# Side-chain swaps in a nanobody against a SnoaL-like domain-containing protein

The target is a SnoaL-like domain-containing protein: MEKKIEKVRQFYTALAQGDFETVGALLSDDLVWHQPGQGALSGTYNGKQNVFAHLERMAQLSNGTFAIDQVDYVTDNGNLVAAAIAFAVSANGHSIEMKGVDLFNFENGFIKKVWLFSERIEEESRFWTALAQGC

The starting nanobody, numbered sequentially like the target: QVQLVESGGGLVQAGGSLRLSCAASGSTFSILLMGWYRQAPGKQRDFLAVIMGDVFIKYADSVKGRFTISRDNAKNTAYLQMNSLKVEDTAVYYCAAMPYSPSLTMYWGQGTQVTVSS

This is the structural model for those sequences.
């Protein structure tokens, strides 16, 4: 059986490679995804289908440049897994990069809930809002 | 169920070009992403390119700069423009698509043969 930590590492590798079949296989159908802050993308996304629509919207707003650049470490406590990461995104003359923590809750071997935490959450919120308004 | 039909394969000389097409039909859901893979005899199926929406595009390093993926959302069709073809590109090329279904299932086409002669 694959450990939860290895499943989270696989999640990041699959995202970086565009392997969305693997990403989808790691997620529960009734996944709940919490995007932080008070920006255009912020809020709660219910269901794997809606989460993938959210990921598509992020890609569209960022001209495909959003990337998790670094996974520093991944650690667990019971059914919870925390990943210390860094991400970057640059589009339409705007750019940010910062550290974050992604928290994963597992149920029945699948990622059931995700909370994203950003080092500078207000800066990130303004970034996504600026991109959404520049359309 | 989604049905995928690849076309555009064939025989081409090294240095030449081919354009593959993949039409998706039968889906009650819009198509989230489409991709291209290939499999040479005796090898594992290799990822080549994926496009999600209109702007998120990834390529395998082996084809970056030579292959271009695109899609026509109105026709539910993906394309793979393959330039500067090499003998090593000889393989069966497969289209894949993932609709916005609740399960997000990946569907595969039957494949089209591409043969690059020296």
């Amino acid at each position: 059986m694959e450990k939860k930590i290895e499943k989270v590492r696989q999640f990041y590798t699959a995202l970086a490679q565009g392997d969305f079949e693997t990403v989808g296989a790691l997620l529960s159908d009734d996944l709940v995804w919490h995007q932080p802050g008070q920006g255009a993308l912020s809020g709660t996304y219910n269901g794997k289908q809606n989460v993938f629509a959210h990921l598509e919207r992020m890609a569209q707003l960022s001209n495909g440049t959003f990337a998790i650049d670094q996974v520093d470490y991944v650690t667990d406590n019971g059914n919870l897994v925390a990943a210390a990461i860094a991400f970057a995104v640059s589009a339409n003359g705007h750019s940010i990069e910062m550290k974050g923590v992604d928290l994963f809750n597992f149920e029945n071997g699948f990622i059931k809930k995700v909370w994203l935490f950003s080092e500078r959450i207000e800066e990130e919120s303004r970034f996504w809002t600026a991109l959404a308004q520049g359309c | 169920q989604v049905q995928l039909v690849e076309s555009g394969g064939g025989l081409v000389q090294a240095g030449g070009s081919l354009r593959l097409s993949c039409a998706a039909s039968g889906s009650t859901f819009s198509i989230l992403l489409m991709g291209w893979y290939r499999q040479a005899p005796g090898k594992q199926r290799d990822f080549l390119a994926v496009i999600m929406g209109d702007v998120f595009i990834k390529y395998a390093d082996s084809v970056k700069g030579r292959f271009t993926i695109s899609r026509d959302n109105a026709k539910n069709t993906a394309y793979l423009q393959m330039n500067s073809l090499k003998v090593e590109d000889t393989a069966v090329y497969y289209c894949a698509a993932m609709p916005y279904s609740p399960s997000l299932t990946m569907y595969w086409g039957q494949g089209t043969q591409v043969t690059v002669s020296s």

All structures and binding effects described here are computed, not measured.

## K58→R + S103→D

After K58→R + S103→D, the binder is predicted to bind tighter. In CDR2, K58 touches only the target's G18, whereas arginine also reaches Q17 and hydrogen-bonds to the backbone of G64. Its broad guanidinium group plausibly suits exposed loop carbonyls. In CDR3, S103 grazes the target's K48, while aspartate finds no lasting partner. This variant becomes the template, the best design so far and the basis for further swaps.

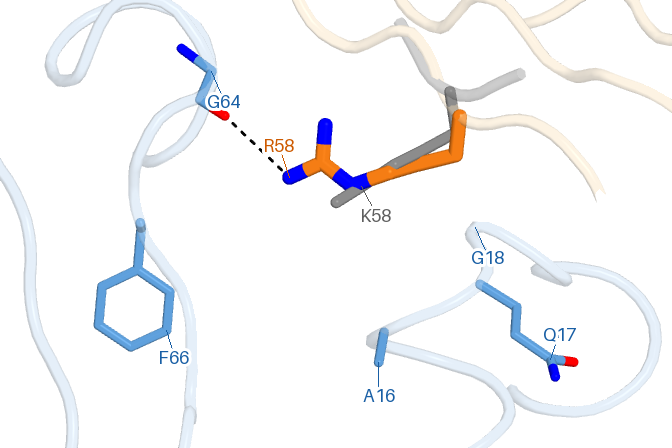
K58→R near target Q17, G18 and G64, with the old side chain gray, the new one orange and target residues blue. Throughout, dashed lines are the polar contacts of just the one model drawn; the discussion ignores those that don't recur across predictions.

## L33→A + R58→Q

The variant L33→A + R58→Q shows a large predicted loss of affinity and cannot be placed reliably on the target. In the template, L33 of CDR1 rests against the target's F20. Alanine offers that ring little surface, and glutamine lacks arginine's reach and charge. Either could be responsible, and neither is kept.

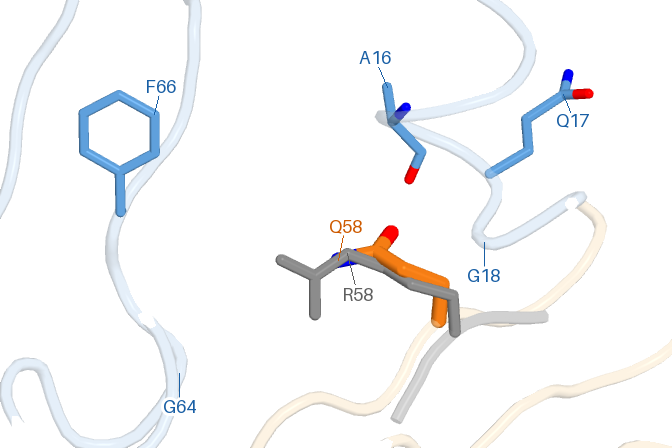
R58→Q beside target Q17, G18 and G64.

## R58→K + T105→K

Following R58→K + T105→K, the target is expected to be bound less well than by the template. Lysine 58 still touches the target's Q17 and G18 but lacks the hydrogen bond to G64, and the binder's F56 loses contact with G18. CDR3 position 105 has no stable contact before or after, so the missing hydrogen bond is the likelier cause. The template stands.

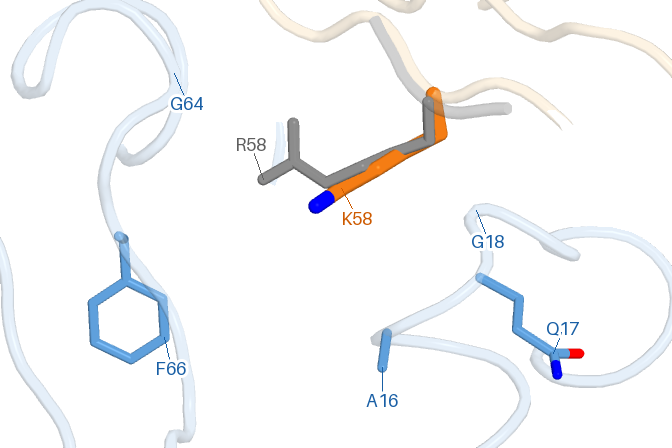
R58→K with target Q17, G18 and G64.

## M52→E + R58→D

With M52→E + R58→D, the binder is predicted to bind far more loosely, and no dependable complex emerges. M52 of CDR2 lies against the target's F20 and E56, where glutamate would face an aromatic ring and a like charge. Aspartate at 58 could not donate arginine's hydrogen bond. Both acids seem ill suited, and both are dropped.

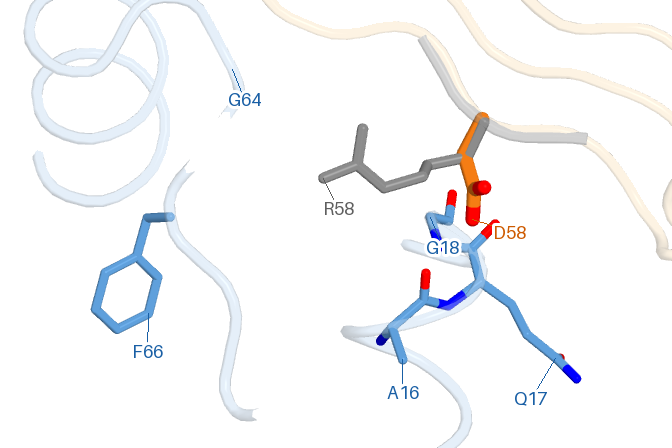
R58→D, overlaid on the template's pose, near target Q17, G18 and G64.

## F56→E + S101→R

A large affinity loss is predicted for F56→E + S101→R, leaving the binding mode unresolved. The template's F56, in CDR2, covers the target's G18, F20 and A59, a nonpolar patch where a carboxylate would be costly to bury. S101 of CDR3 only brushes the target's Q49. The ring's removal is the more obvious suspect, though this discarded pair does not isolate it.

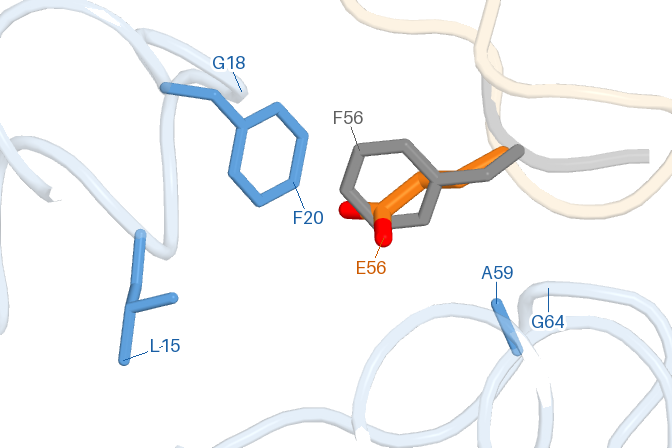
F56→E, overlaid on the template's pose, among target G18, F20 and A59.

## D103→S

Following D103→S, the target is predicted to be bound about as well as by the template. Neither side chain holds a persistent contact. Because this swap undoes half of the first round, it points to R58 as the source of that gain. The template keeps D103.

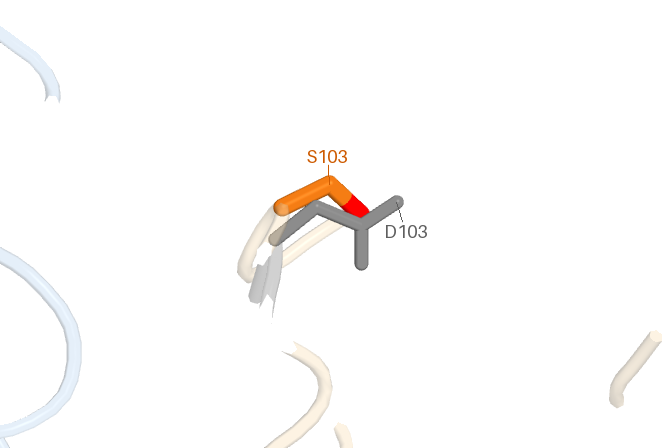
D103→S, with no target residue close enough to be drawn.

## V50→S

After V50→S alone, the binder is expected to bind much more weakly, with no trustworthy placement. V50 of CDR2 sits against the target's G18. Glycine leaves the backbone open to close approach, and valine presumably supplies a snug nonpolar cover that the smaller, polar serine cannot. Valine stays.

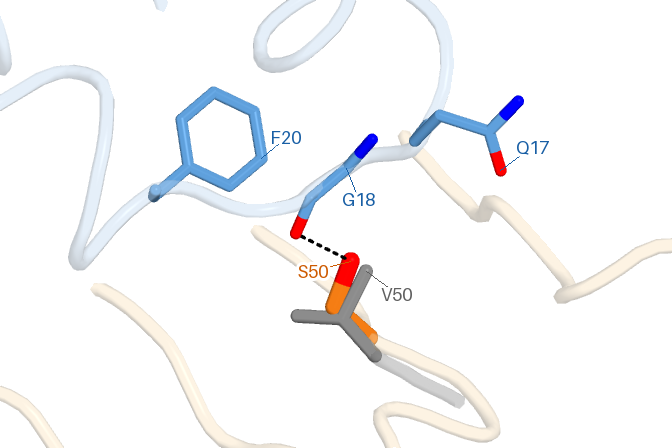
V50→S near target Q17, G18 and F20.

## F56→M

The F56→M variant suffers a large predicted drop in affinity and yields no convincing complex. Methionine is hydrophobic, so nonpolar character alone appears insufficient over the target's G18, F20 and A59. The flat, rigid ring probably matters, which would also fit the glutamate result. F56 is retained.

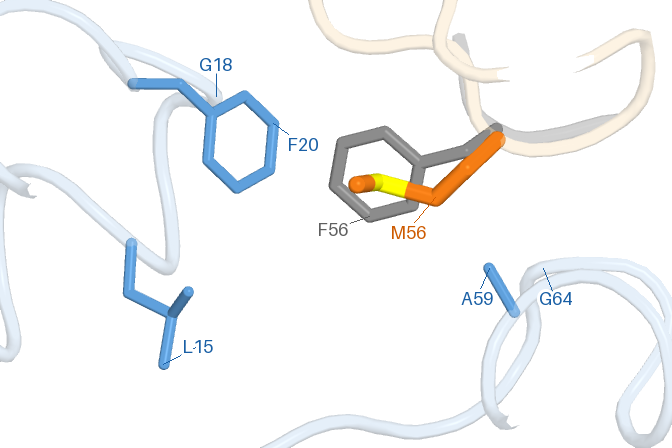
F56→M among target L15, G18, F20 and A59.

## M52→H + V55→Q

Following M52→H + V55→Q, the target is predicted to be bound far worse than by the template, in no well-defined orientation. Histidine is stiffer and more polar than the methionine fitted against the target's F20 and E56. Glutamine is longer and more polar than V55, the CDR2 residue meeting the target's Q60 and N63. Their effects cannot be separated, and neither is adopted.

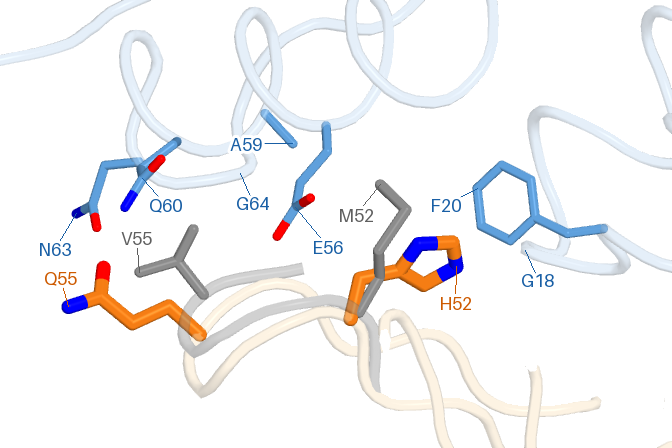
M52→H + V55→Q, overlaid on the template's pose, near target F20, E56, Q60 and N63.

## L32→Y + F56→E + R58→K + Y100→F

After L32→Y + F56→E + R58→K + Y100→F, the binder is modelled as binding far more loosely, and its position becomes uncertain. Tyrosine adds bulk where L32 of CDR1 meets the target's F52 and E56. Phenylalanine lacks the hydroxyl with which Y100 of CDR3 can hydrogen-bond to E56. The other two swaps have already appeared in variants predicted to be weaker, so this rejected set says little about positions 32 and 100.

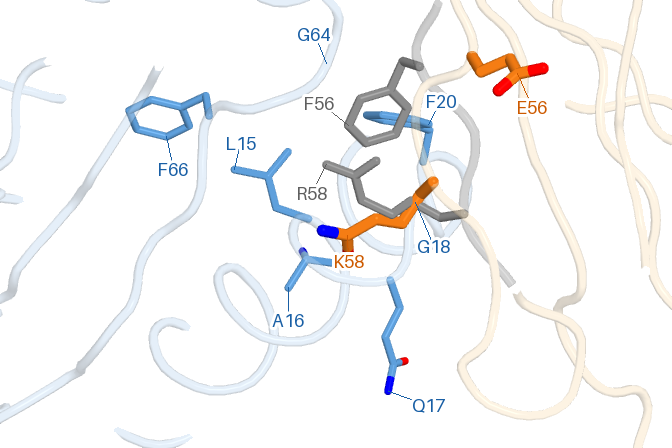
R58→K and F56→E near target Q17, G18, F20 and G64.

## R58→K + M98→F + S101→N + M106→V

The combination R58→K + M98→F + S101→N + M106→V brings a large computed loss and no reliable complex. In CDR3, M98 touches the target's F52 and M106 touches E21. A rigid ring and a short branched chain may fit poorly where flexible methionines lie. With R58 and the peripheral S101 also changed, the cause remains open, and the template is unchanged.

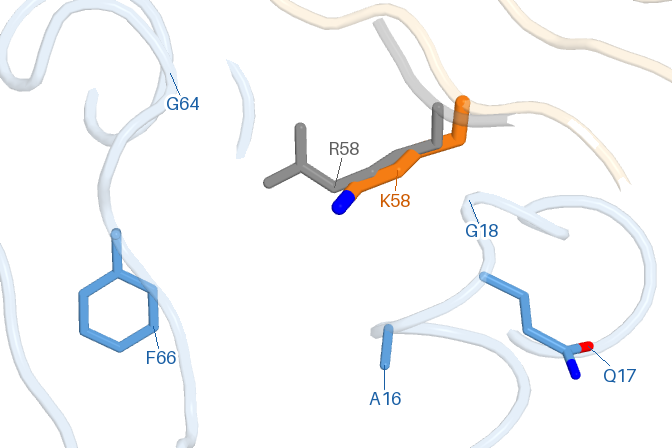
R58→K beside target A16, Q17, G18 and G64.

## V50→R + L104→R

Following V50→R + L104→R, much weaker binding is predicted, without a credible arrangement of the two chains. Arginine may crowd the target's G18; like serine, it gives up valine's compact nonpolar surface. L104 of CDR3 lies against the target's K48, Q49 and F52, where arginine would bring positive charge near a lysine. Neither swap is carried forward.

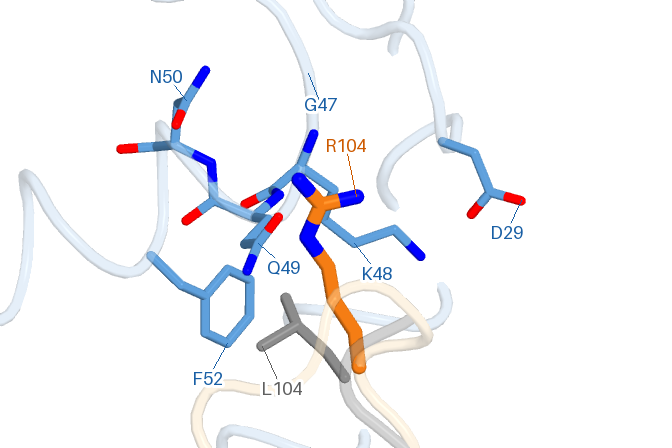
L104→R, overlaid on the template's pose, near target K48, Q49 and F52.

## V55→I

After V55→I, the binder is predicted to bind more loosely. Isoleucine keeps the contact with the target's N63 but loses Q60, while the binder's framework residue F47 newly touches G18. Even one extra carbon may shift how CDR2 sits at the end of the target's helix. The template keeps valine.

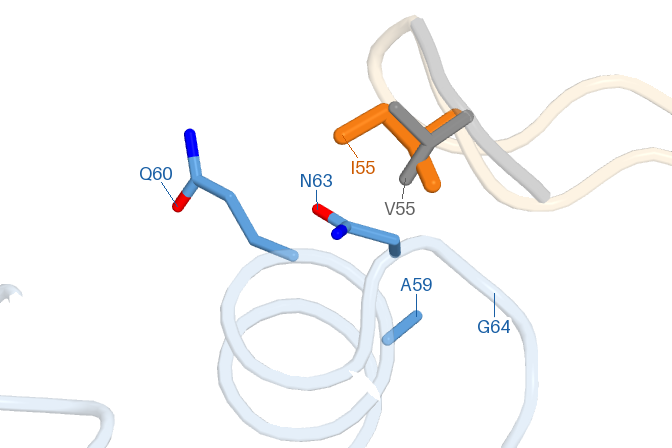
V55→I near target A59, Q60, N63 and G64.

## R58→E + S101→T

For R58→E + S101→T, predicted affinity falls sharply and no secure placement is found. Threonine is a modest change at a position that merely skims the target's Q49. Glutamate reverses the charge at 58 and cannot donate a hydrogen bond to the G64 backbone, making it the more probable cause. Both are set aside.

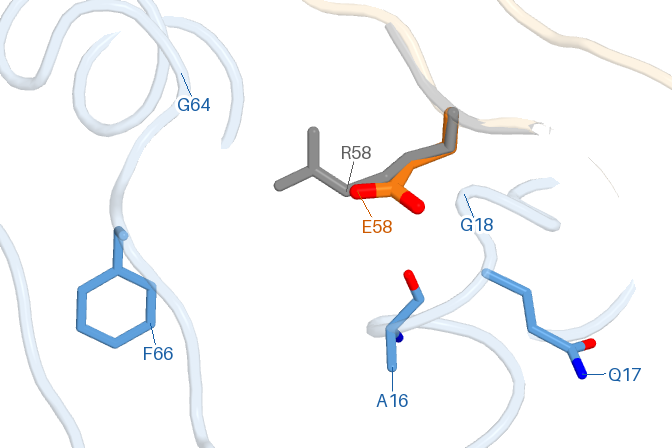
R58→E, overlaid on the template's pose, beside target Q17, G18 and G64.

## P99→L + Y100→L + D103→S + T105→P

Following P99→L + Y100→L + D103→S + T105→P, the target is expected to be bound better than by the template. Y100 touches the target's A53 and E56 and hydrogen-bonds to E56. Leucine gives up E56 but nestles against Q49, F52 and A53, preserving a backbone hydrogen bond to Q49. S103 again grazes the target's K48, and positions 99 and 105 remain without firm contacts.

Better nonpolar packing along the helix may explain the gain, but exchanging the prolines could also reshape CDR3, so no single swap earns the credit. All four enter the template.

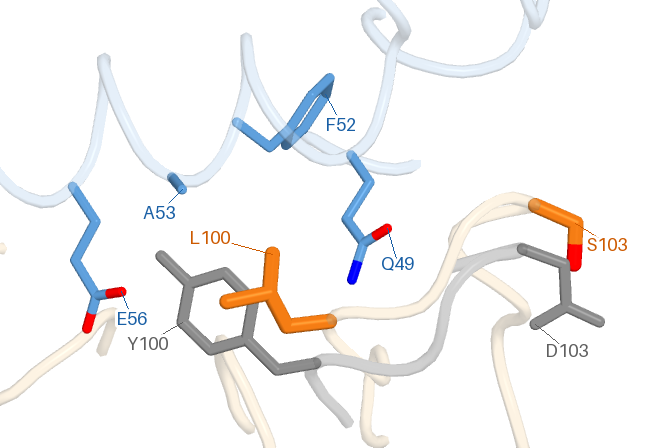
Y100→L and D103→S, with target Q49, F52, A53 and E56.

## L33→V

After L33→V, the binder is expected to bind tighter. Both side chains touch the target's F20. Nearby, the binder's V55 gains contact with A59 as F56 loses it, and R58 loses G18. The shorter valine may let CDR2 settle differently, although these contacts do not clearly explain the gain. The swap is kept.

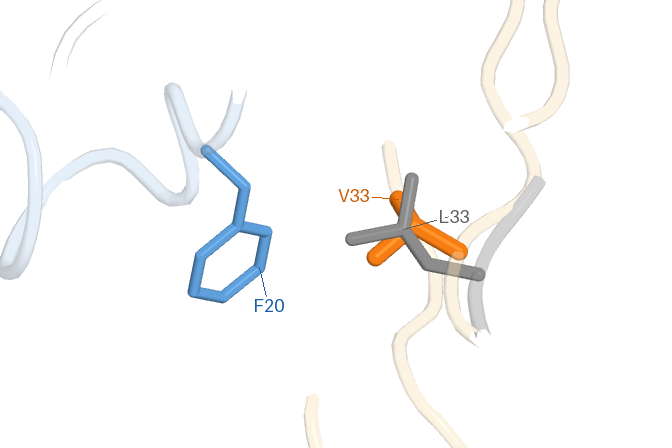
L33→V against target F20.

## The resulting design

The best design overall carries L33→V + K58→R + P99→L + Y100→L + T105→P, with serine restored at 103. It is predicted to bind far better than the starting nanobody, through a confidently modelled interface.

Its sequence is: QVQLVESGGGLVQAGGSLRLSCAASGSTFSILVMGWYRQAPGKQRDFLAVIMGDVFIRYADSVKGRFTISRDNAKNTAYLQMNSLKVEDTAVYYCAAMLLSPSLPMYWGQGTQVTVSS

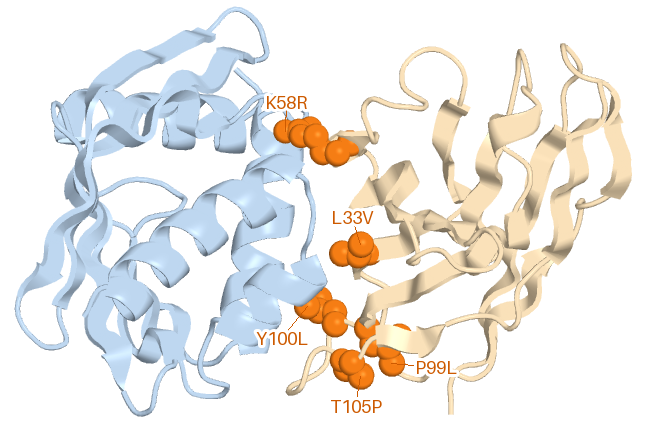
The whole final complex, with the target pale blue, the binder pale orange and side chains that differ from the start as orange spheres.

## What the predictions favor

The predictions favor close nonpolar packing around the target's G18, F20 and F52. The binder covers G18 with a compact V50 and an aromatic F56, and meets F20 with V33, M52, F56 and M98. L32, M98, L100 and L104 surround F52, while M106 touches E21. The case for V33, V50 and F56 rests on single swaps; the others are untested individually.

At the edges, valine is preferred to isoleucine at binder position 55, beside the target's Q60 and N63. Arginine is favored at 58, apparently as a long hydrogen-bond donor to the target's backbone, reaching G64 in earlier models and A16 in the final one. The backbone hydrogen bond from binder position 100 to Q49 persists, whereas tyrosine's bond to E56 is dispensable in the remodelled CDR3. Position 103 accepts serine or aspartate.

The predictions argue against shrinking V50 to serine, removing the ring at 56, lengthening V55 or replacing R58. Less certainly, since the evidence comes from combined swaps, they disfavor charged or polar side chains at binder positions 52 and 104.